Side-chain changes in a nanobody against an SRPBCC family protein

The target, an SRPBCC family protein from Streptosporangiales: MRLLRGRVPSGLALQRGERPLASAPTRGGSHVVATTTALHLPTESGGFTRLPWEHVDQASWKDGWLHVHETSGGAEHHVRLTDPGSVPETVRERVTSTIAVSHHAKLPGGAKVRIAGRRPASGGDVRWSFVFDAGLDPDDPGLRAQAEQALQDLRRQTGL

The starting nanobody: QVQLVESGGGLVQTGDSLRLSCAASGRTSRIFAMGWFRQAPGKERELVAAINWGNGRTYYADFAKGRFTISRDNAKNMLYLRMSSLKPEDTAVYYCAATEDTTGPRNIEAYDYWGQGTQVTVSS

Modelled complex:
Amino acid sequence: MRLLRGRVPSGLALQRGERPLASAPTRGGSHVVATTTALHLPTESGGFTRLPWEHVDQASWKDGWLHVHETSGGAEHHVRLTDPGSVPETVRERVTSTIAVSHHAKLPGGAKVRIAGRRPASGGDVRWSFVFDAGLDPDDPGLRAQAEQALQDLRRQTGL
Amino acid sequence: QVQLVESGGGLVQTGDSLRLSCAASGRTSRIFAMGWFRQAPGKERELVAAINWGNGRTYYADFAKGRFTISRDNAKNMLYLRMSSLKPEDTAVYYCAATEDTTGPRNIEAYDYWGQGTQVTVSS
Repeated sequence: MRLLRGRVPSGLALQRGERPLASAPTRGGSHVVATTTALHLPTESGGFTRLPWEHVDQASWKDGWLHVHETSGGAEHHVRLTDPGSVPETVRERVTSTIAVSHHAKLPGGAKVRIAGRRPASGGDVRWSFVFDAGLDPDDPGLRAQAEQALQDLRRQTGL
Repeated sequence: QVQLVESGGGLVQTGDSLRLSCAASGRTSRIFAMGWFRQAPGKERELVAAINWGNGRTYYADFAKGRFTISRDNAKNMLYLRMSSLKPEDTAVYYCAATEDTTGPRNIEAYDYWGQGTQVTVSS
């Protein structure tokens, strides 16, 4: 069942001022709900997890699957949507709209990182995250220290 | 692209125990969860138990709680179901299944990969 505007599934908690924009049924009777400020995904325990849009690094739609990758080494979500409605387009637009800065940097040891600055859809300061190339450990203290220095330089240059 | 092969079914008596095994092969790296389902003649296929493949969190149908234990061996790509205190109503074909869907370890519709099934028959 596709949700009507202003109607939410049982167990979904919206914040004040948060409005649904698109929804789609998942297999088994739950829903994915995209709102003005967040993506709500069903959890394996039967409730919802709320991902503010600025916490989403990448999302893609392929072969009936919505793939969502959280920032900073966060969780990956793979959700089958047989009747996706406008959810894939809405997710792409909302995630892209958070981007204030996306900068590729080469760190002293040759490692590459993308430094992303995202503005919360709910308002507030830019949230910074790092996306390291595949094969690098995002929790490596040396790599993180180098990335933090590159971030400091970028913030000086951009005034963010 | 995931193949699942069950074993361990058979004929047992009320009160007996039985251990089912499922060998997973092929492209197993994307498996999020595996589960055991059963189907008695004339009934719908139903969840028995499921396990999150990465972290080992388990889920059980009410009829299975306290009697059945699901477990996994990630190194061997094996799923197990230990059934104890078996009853005639546990008679069914038991299926091993796998899903890549992160929203549905308990949801039969999320499972795309299925074994052929193994018969368990519990006599009075």

The site comprised target strand residues Pro42, Thr43, Trp65 and Glu76 to Arg80, with loop residues Arg27, Gly28, Glu44 and Ser45. The nanobody's CDR3 ran along the strands and reached both loops, while Phe32 in CDR1 and Asn52 and Tyr59 in CDR2 gathered around target Glu44. Numbering is sequential along each chain and follows no antibody scheme. Nothing here was measured: every structure and every effect on binding was computed.

Mutant 1. D101H+T102D. Predicted outcome: a large loss of affinity. In CDR3, Asp101 had rested against target Trp65 and hydrogen-bonded to the Arg80 backbone. Thr102 had lain along target His77 and His78, bonding to the His78 backbone through both its main chain and its hydroxyl. The mutant could not be placed reliably, so its contacts were unknown and neither swap could be singled out.

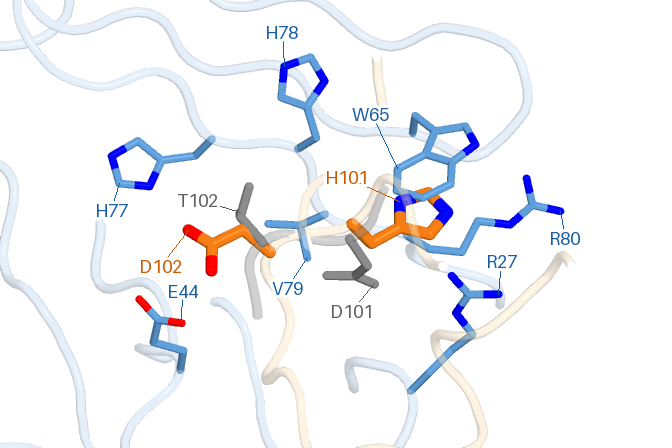
D101H+T102D overlaid on the earlier pose near target Trp65, His77, His78 and Arg80, with old side chains gray, new ones orange and target residues blue. These views use one predicted model apiece and draw its polar contacts as dashes; a bond that most other predictions lack is treated as absent in the text.

Mutant 2. When R57K+D101N was introduced into the running best, still the starting design, predicted binding was greatly weakened. No dependable pose emerged. Arg57 in CDR2 had only grazed target Ser45, making Asp101 the likelier cause. Asparagine keeps aspartate's shape but drops its charge, which may matter between target Arg27 and Arg80.

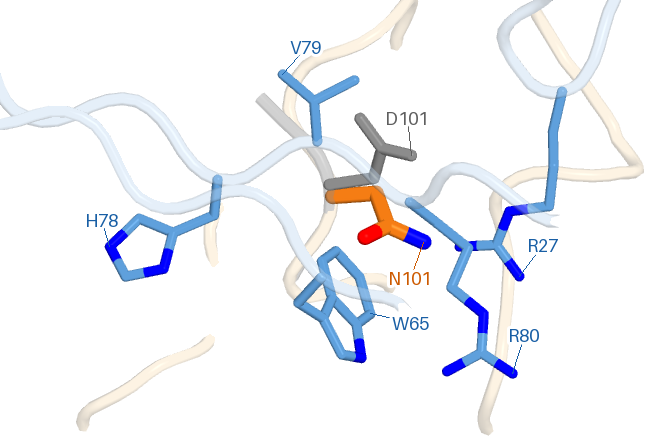
D101N overlaid on the earlier pose near target Arg27, Trp65 and Arg80.

Mutant 3. D101L+P105Y appeared to impair binding severely in the prediction. The complex was again too uncertain to read. Leucine could not supply a side-chain hydrogen bond to target Arg80, and tyrosine replaced a compact, rigid CDR3 proline that had sat against target Glu44. Either could have been responsible.

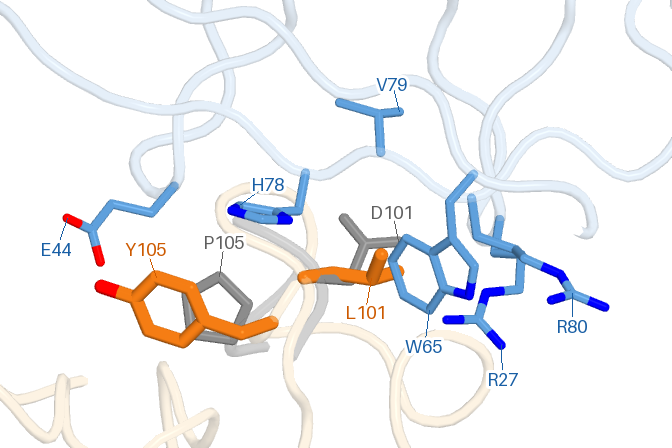
D101L+P105Y overlaid on the earlier pose near target Glu44, Trp65 and Arg80.

Mutant 4. With E109R, the predicted affinity of the binder for the target rose. Glu109 in CDR3 had leaned on target Arg27, whereas Arg109 hydrogen-bonded to it through its own backbone. The binder's Glu100 gained contact with target Trp65 and its Asn107 bonded to the Gly28 backbone, while its Arg106 stopped resting on Ser45. Charge pairing would have favored glutamate beside an arginine, so the benefit may have come from how the loop settled. This mutant became the running best.

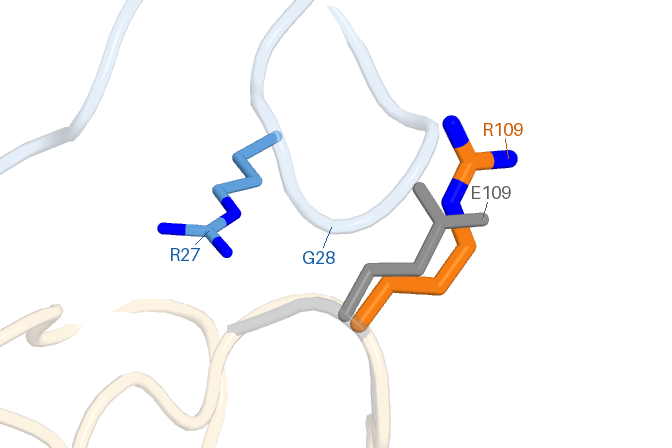
E109R beside target Arg27 and Gly28.

Mutant 5. R109H. Predicted outcome: no appreciable change in affinity. Histidine kept the backbone hydrogen bond to target Arg27 and also lay against that residue. A main-chain bond needs no particular side chain, which may explain why histidine and arginine served equally well. Arg109 was retained.

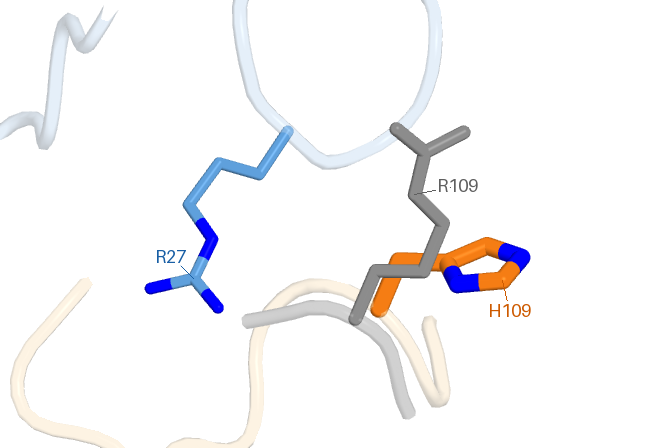
R109H beside target Arg27.

Mutant 6. When E100S+T103W was introduced into the running best, modelled binding was much weaker. In CDR3, Glu100 had touched target Trp65, and Thr103 had nestled against target Pro42 and Val79. The mutant had no trustworthy placement. Tryptophan probably needed more room than those strands allowed, although the shortening at position 100 could have contributed.

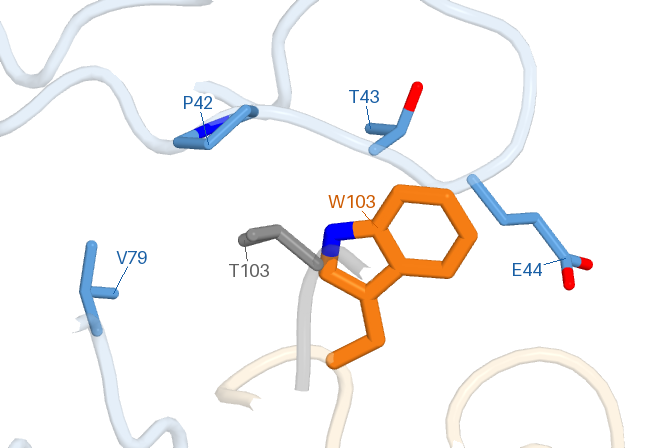
T103W among target Pro42, Thr43, Glu44 and Val79.

Mutant 7. T103A appeared to improve predicted binding greatly. Alanine stayed against target Pro42 but no longer reached Val79, and the bond from the binder's Asn107 to the target Gly28 backbone disappeared. These losses did not explain the gain. Perhaps even threonine's branched, partly polar side chain fitted awkwardly in this nonpolar spot, where a methyl group sufficed. The swap joined E109R in the running best.

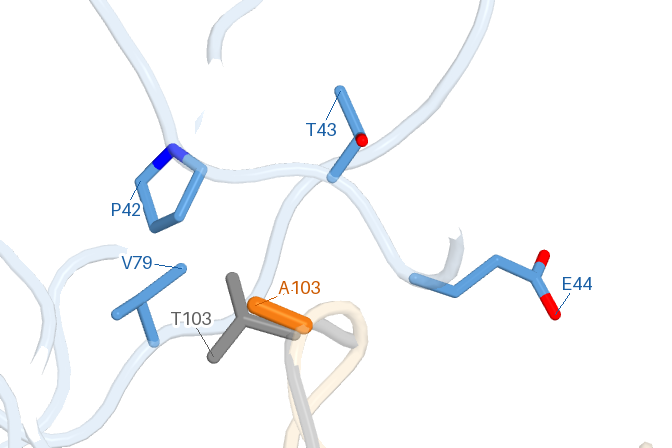
T103A near target Pro42 and Val79.

Mutant 8. With R106Y, computed affinity stayed about where it was. Arg106 in CDR3 had hydrogen-bonded to the target Ser45 backbone, while tyrosine only brushed Glu44. Salt bridges formed from the binder's Arg57 to target Glu44 and from its Asp101 to Arg27, and its Ala103 met Thr26. Meanwhile the binder's Tyr59 let go of Glu44, and its Asp112 lost a salt bridge to Arg80. Gains and losses seemed to cancel, and the swap was not kept.

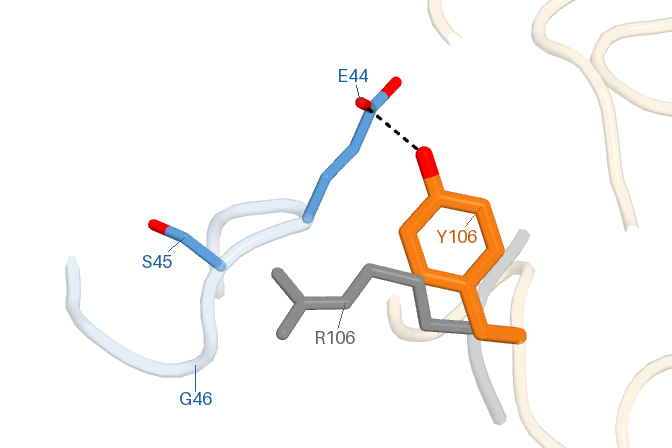
R106Y beside target Glu44, Ser45 and Gly46.

Mutant 9. T102F+R109E. Predicted outcome: a steep loss of affinity. No reliable pose was found. Arg109, by then only lightly touching target Arg27 and Gly28, had reverted to the less favored glutamate. Phenylalanine put a large ring, with no hydroxyl, where Thr102 had bonded to target His78. Both swaps may have cost something.

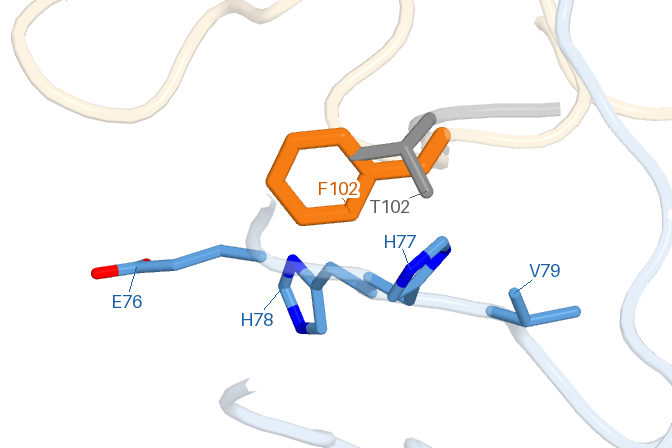
T102F overlaid on the earlier pose along target Glu76, His77, His78 and Val79.

Mutant 10. When N107V+A110N was introduced into the running best, predicted binding was improved. In CDR3, valine kept the contact Asn107 had made with target Gly28. Ala110 had only skimmed Gly28, but Asn110 bonded to that residue's backbone and, through its own backbone, to Arg27. The binder's Asp101 gained a salt bridge to target Arg27 and its Arg109 bonded to the Arg27 backbone, while the Glu100 contact with target Trp65 and the Asp112 bridge to target Arg80 were lost. An amide suits a glycine's exposed backbone, but neither swap was tested alone. Both were carried forward.

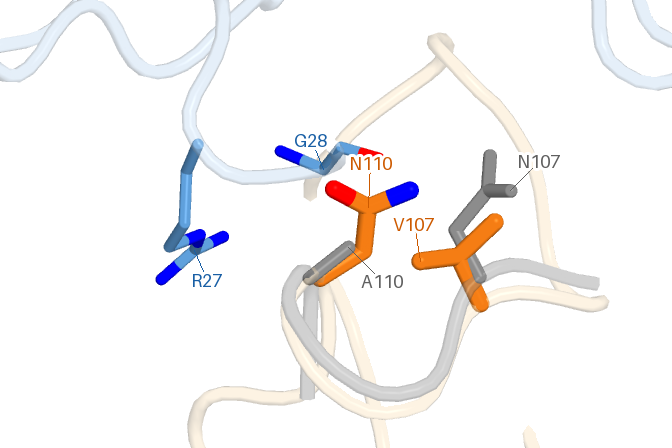
N107V+A110N beside target Arg27 and Gly28.

Mutant 11. T99I+E100R appeared to impair modelled binding severely. The mutant's position on the target was unresolved. Both CDR3 residues had been peripheral, Thr99 near target Arg27 and Glu100 near Trp65 and His78, so lost contacts explained little. A charge reversal near the target's arginines, or a change in loop shape, might have been responsible.

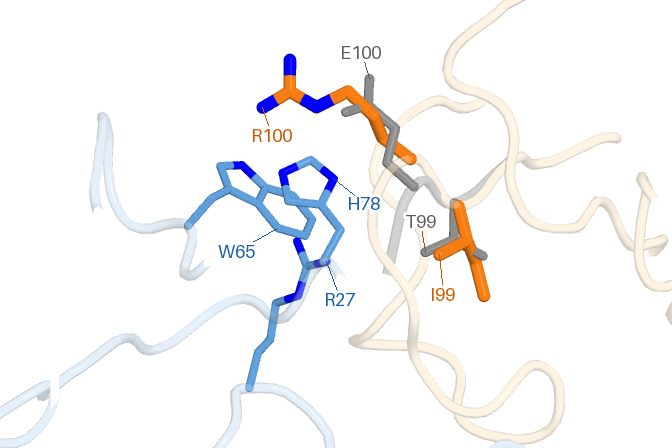
T99I+E100R overlaid on the earlier pose near target Arg27, Trp65 and His78.

Mutant 12. With N52R+V107Y, predicted affinity fell. In CDR2, Arg52 replaced asparagine's hydrogen bond to target Glu44 with a salt bridge and close contact. Tyr107 still lay against target Gly28, and the binder's Arg30 gained a bond to His78. However, the Arg109 backbone lost its bond to target Arg27, and Asn110 lost its bond to the Gly28 backbone. The bulky tyrosine may have unsettled its neighbors, though the pair could not be separated.

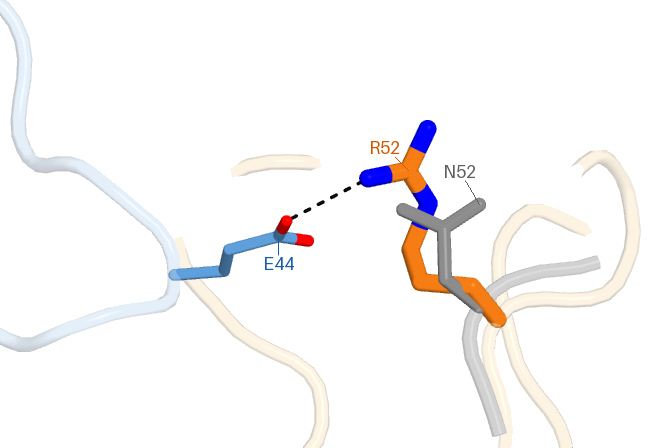
N52R beside target Glu44.

Mutant 13. R30N. Predicted outcome: essentially no change in affinity. Neither arginine nor asparagine at this CDR1 position held a lasting contact with the target, which probably explained the indifference. The binder's Arg109 lost its bond to the target Arg27 backbone at no evident cost. The swap was set aside.

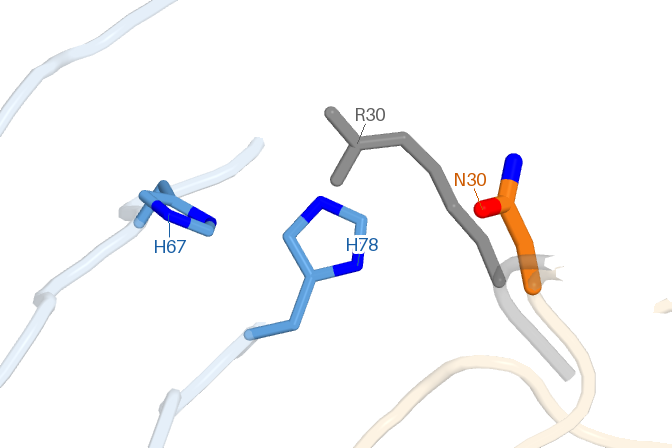
R30N with target His67 and His78.

Mutant 14. When T102L was introduced into the running best, computed binding was sharply weakened. This swap alone left the nanobody without a credible pose. Leucine is larger than threonine and has no hydroxyl to offer the target His78 backbone, so position 102 seemed to depend on polarity, close fit or both.

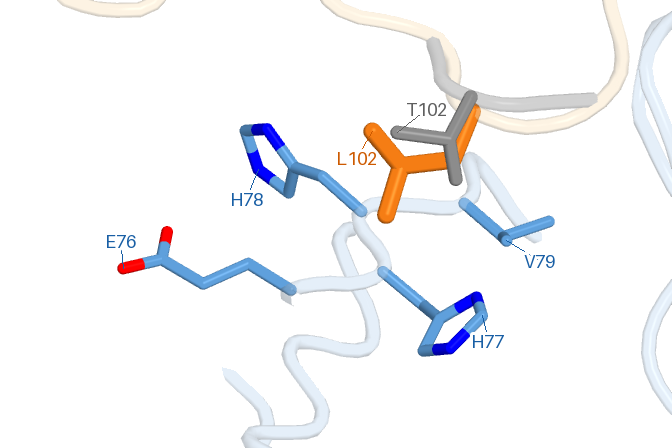
T102L overlaid on the earlier pose along target Glu76, His77, His78 and Val79.

Mutant 15. T102H appeared to impair predicted binding. Histidine preserved the contacts with target His77 and His78 and the main-chain pairing, but its side chain bonded to the Glu76 backbone instead of His78. The binder's Asp101 lost its bond to the target Arg80 backbone, while its Arg106 gained one to the Glu44 backbone. Hydrogen bonding may have made histidine less damaging than leucine, but threonine apparently fitted the strand better and was retained.

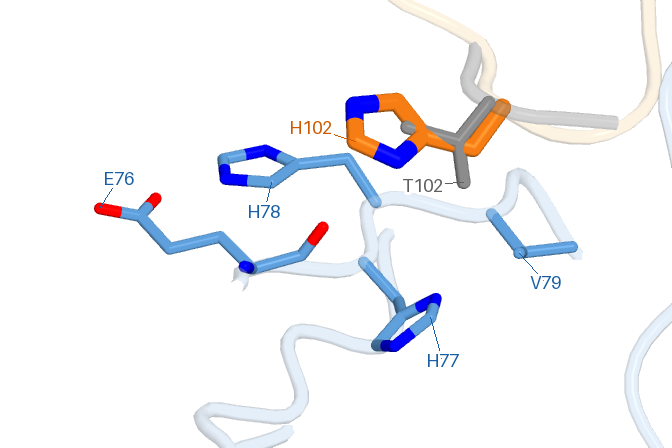
T102H along target Glu76, His77, His78 and Val79.

The best design overall was mutant 10, carrying T103A+N107V+E109R+A110N. It had a confidently modelled interface and was predicted to bind far better than the starting nanobody.

Its sequence: QVQLVESGGGLVQTGDSLRLSCAASGRTSRIFAMGWFRQAPGKERELVAAINWGNGRTYYADFAKGRFTISRDNAKNMLYLRMSSLKPEDTAVYYCAATEDTAGPRVIRNYDYWGQGTQVTVSS

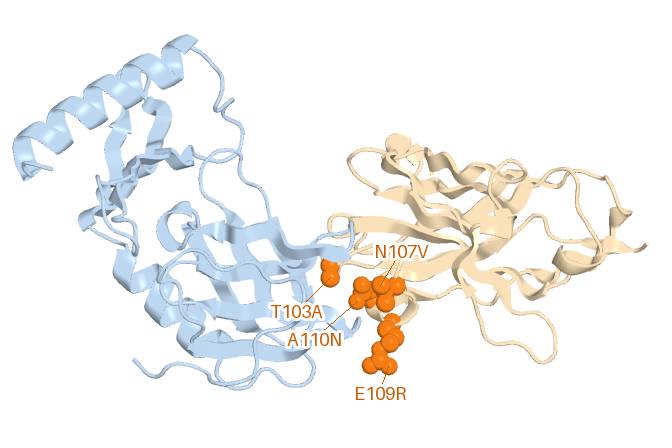
The final complex, with the target pale blue, the binder pale orange and side chains that differ from the start as orange spheres.

The predictions favored a compact CDR3 fitted closely to the target's strands. The clearest preferences were threonine at binder position 102, bonding to the target His78 backbone, and alanine at 103, against Pro42. Asp101 linked target Arg27, Trp65 and Arg80, and every mutant replacing it fared badly, though each carried a second swap. At the target's Arg27 and Gly28 loop, the models favored arginine or histidine over glutamate at 109 and the pairing of Val107 with Asn110, with Asp112 supplying a salt bridge to Arg27. Target Glu44 was held by hydrogen bonds from the binder's Asn52 and Tyr59 and by contact with Phe32 and Pro105. Positions 30 and 106 tolerated the swaps tried. The predictions argued against larger side chains at 102 and, less directly, against bulk at 103 or 107 and the removal of acidic residues at 100 and 101.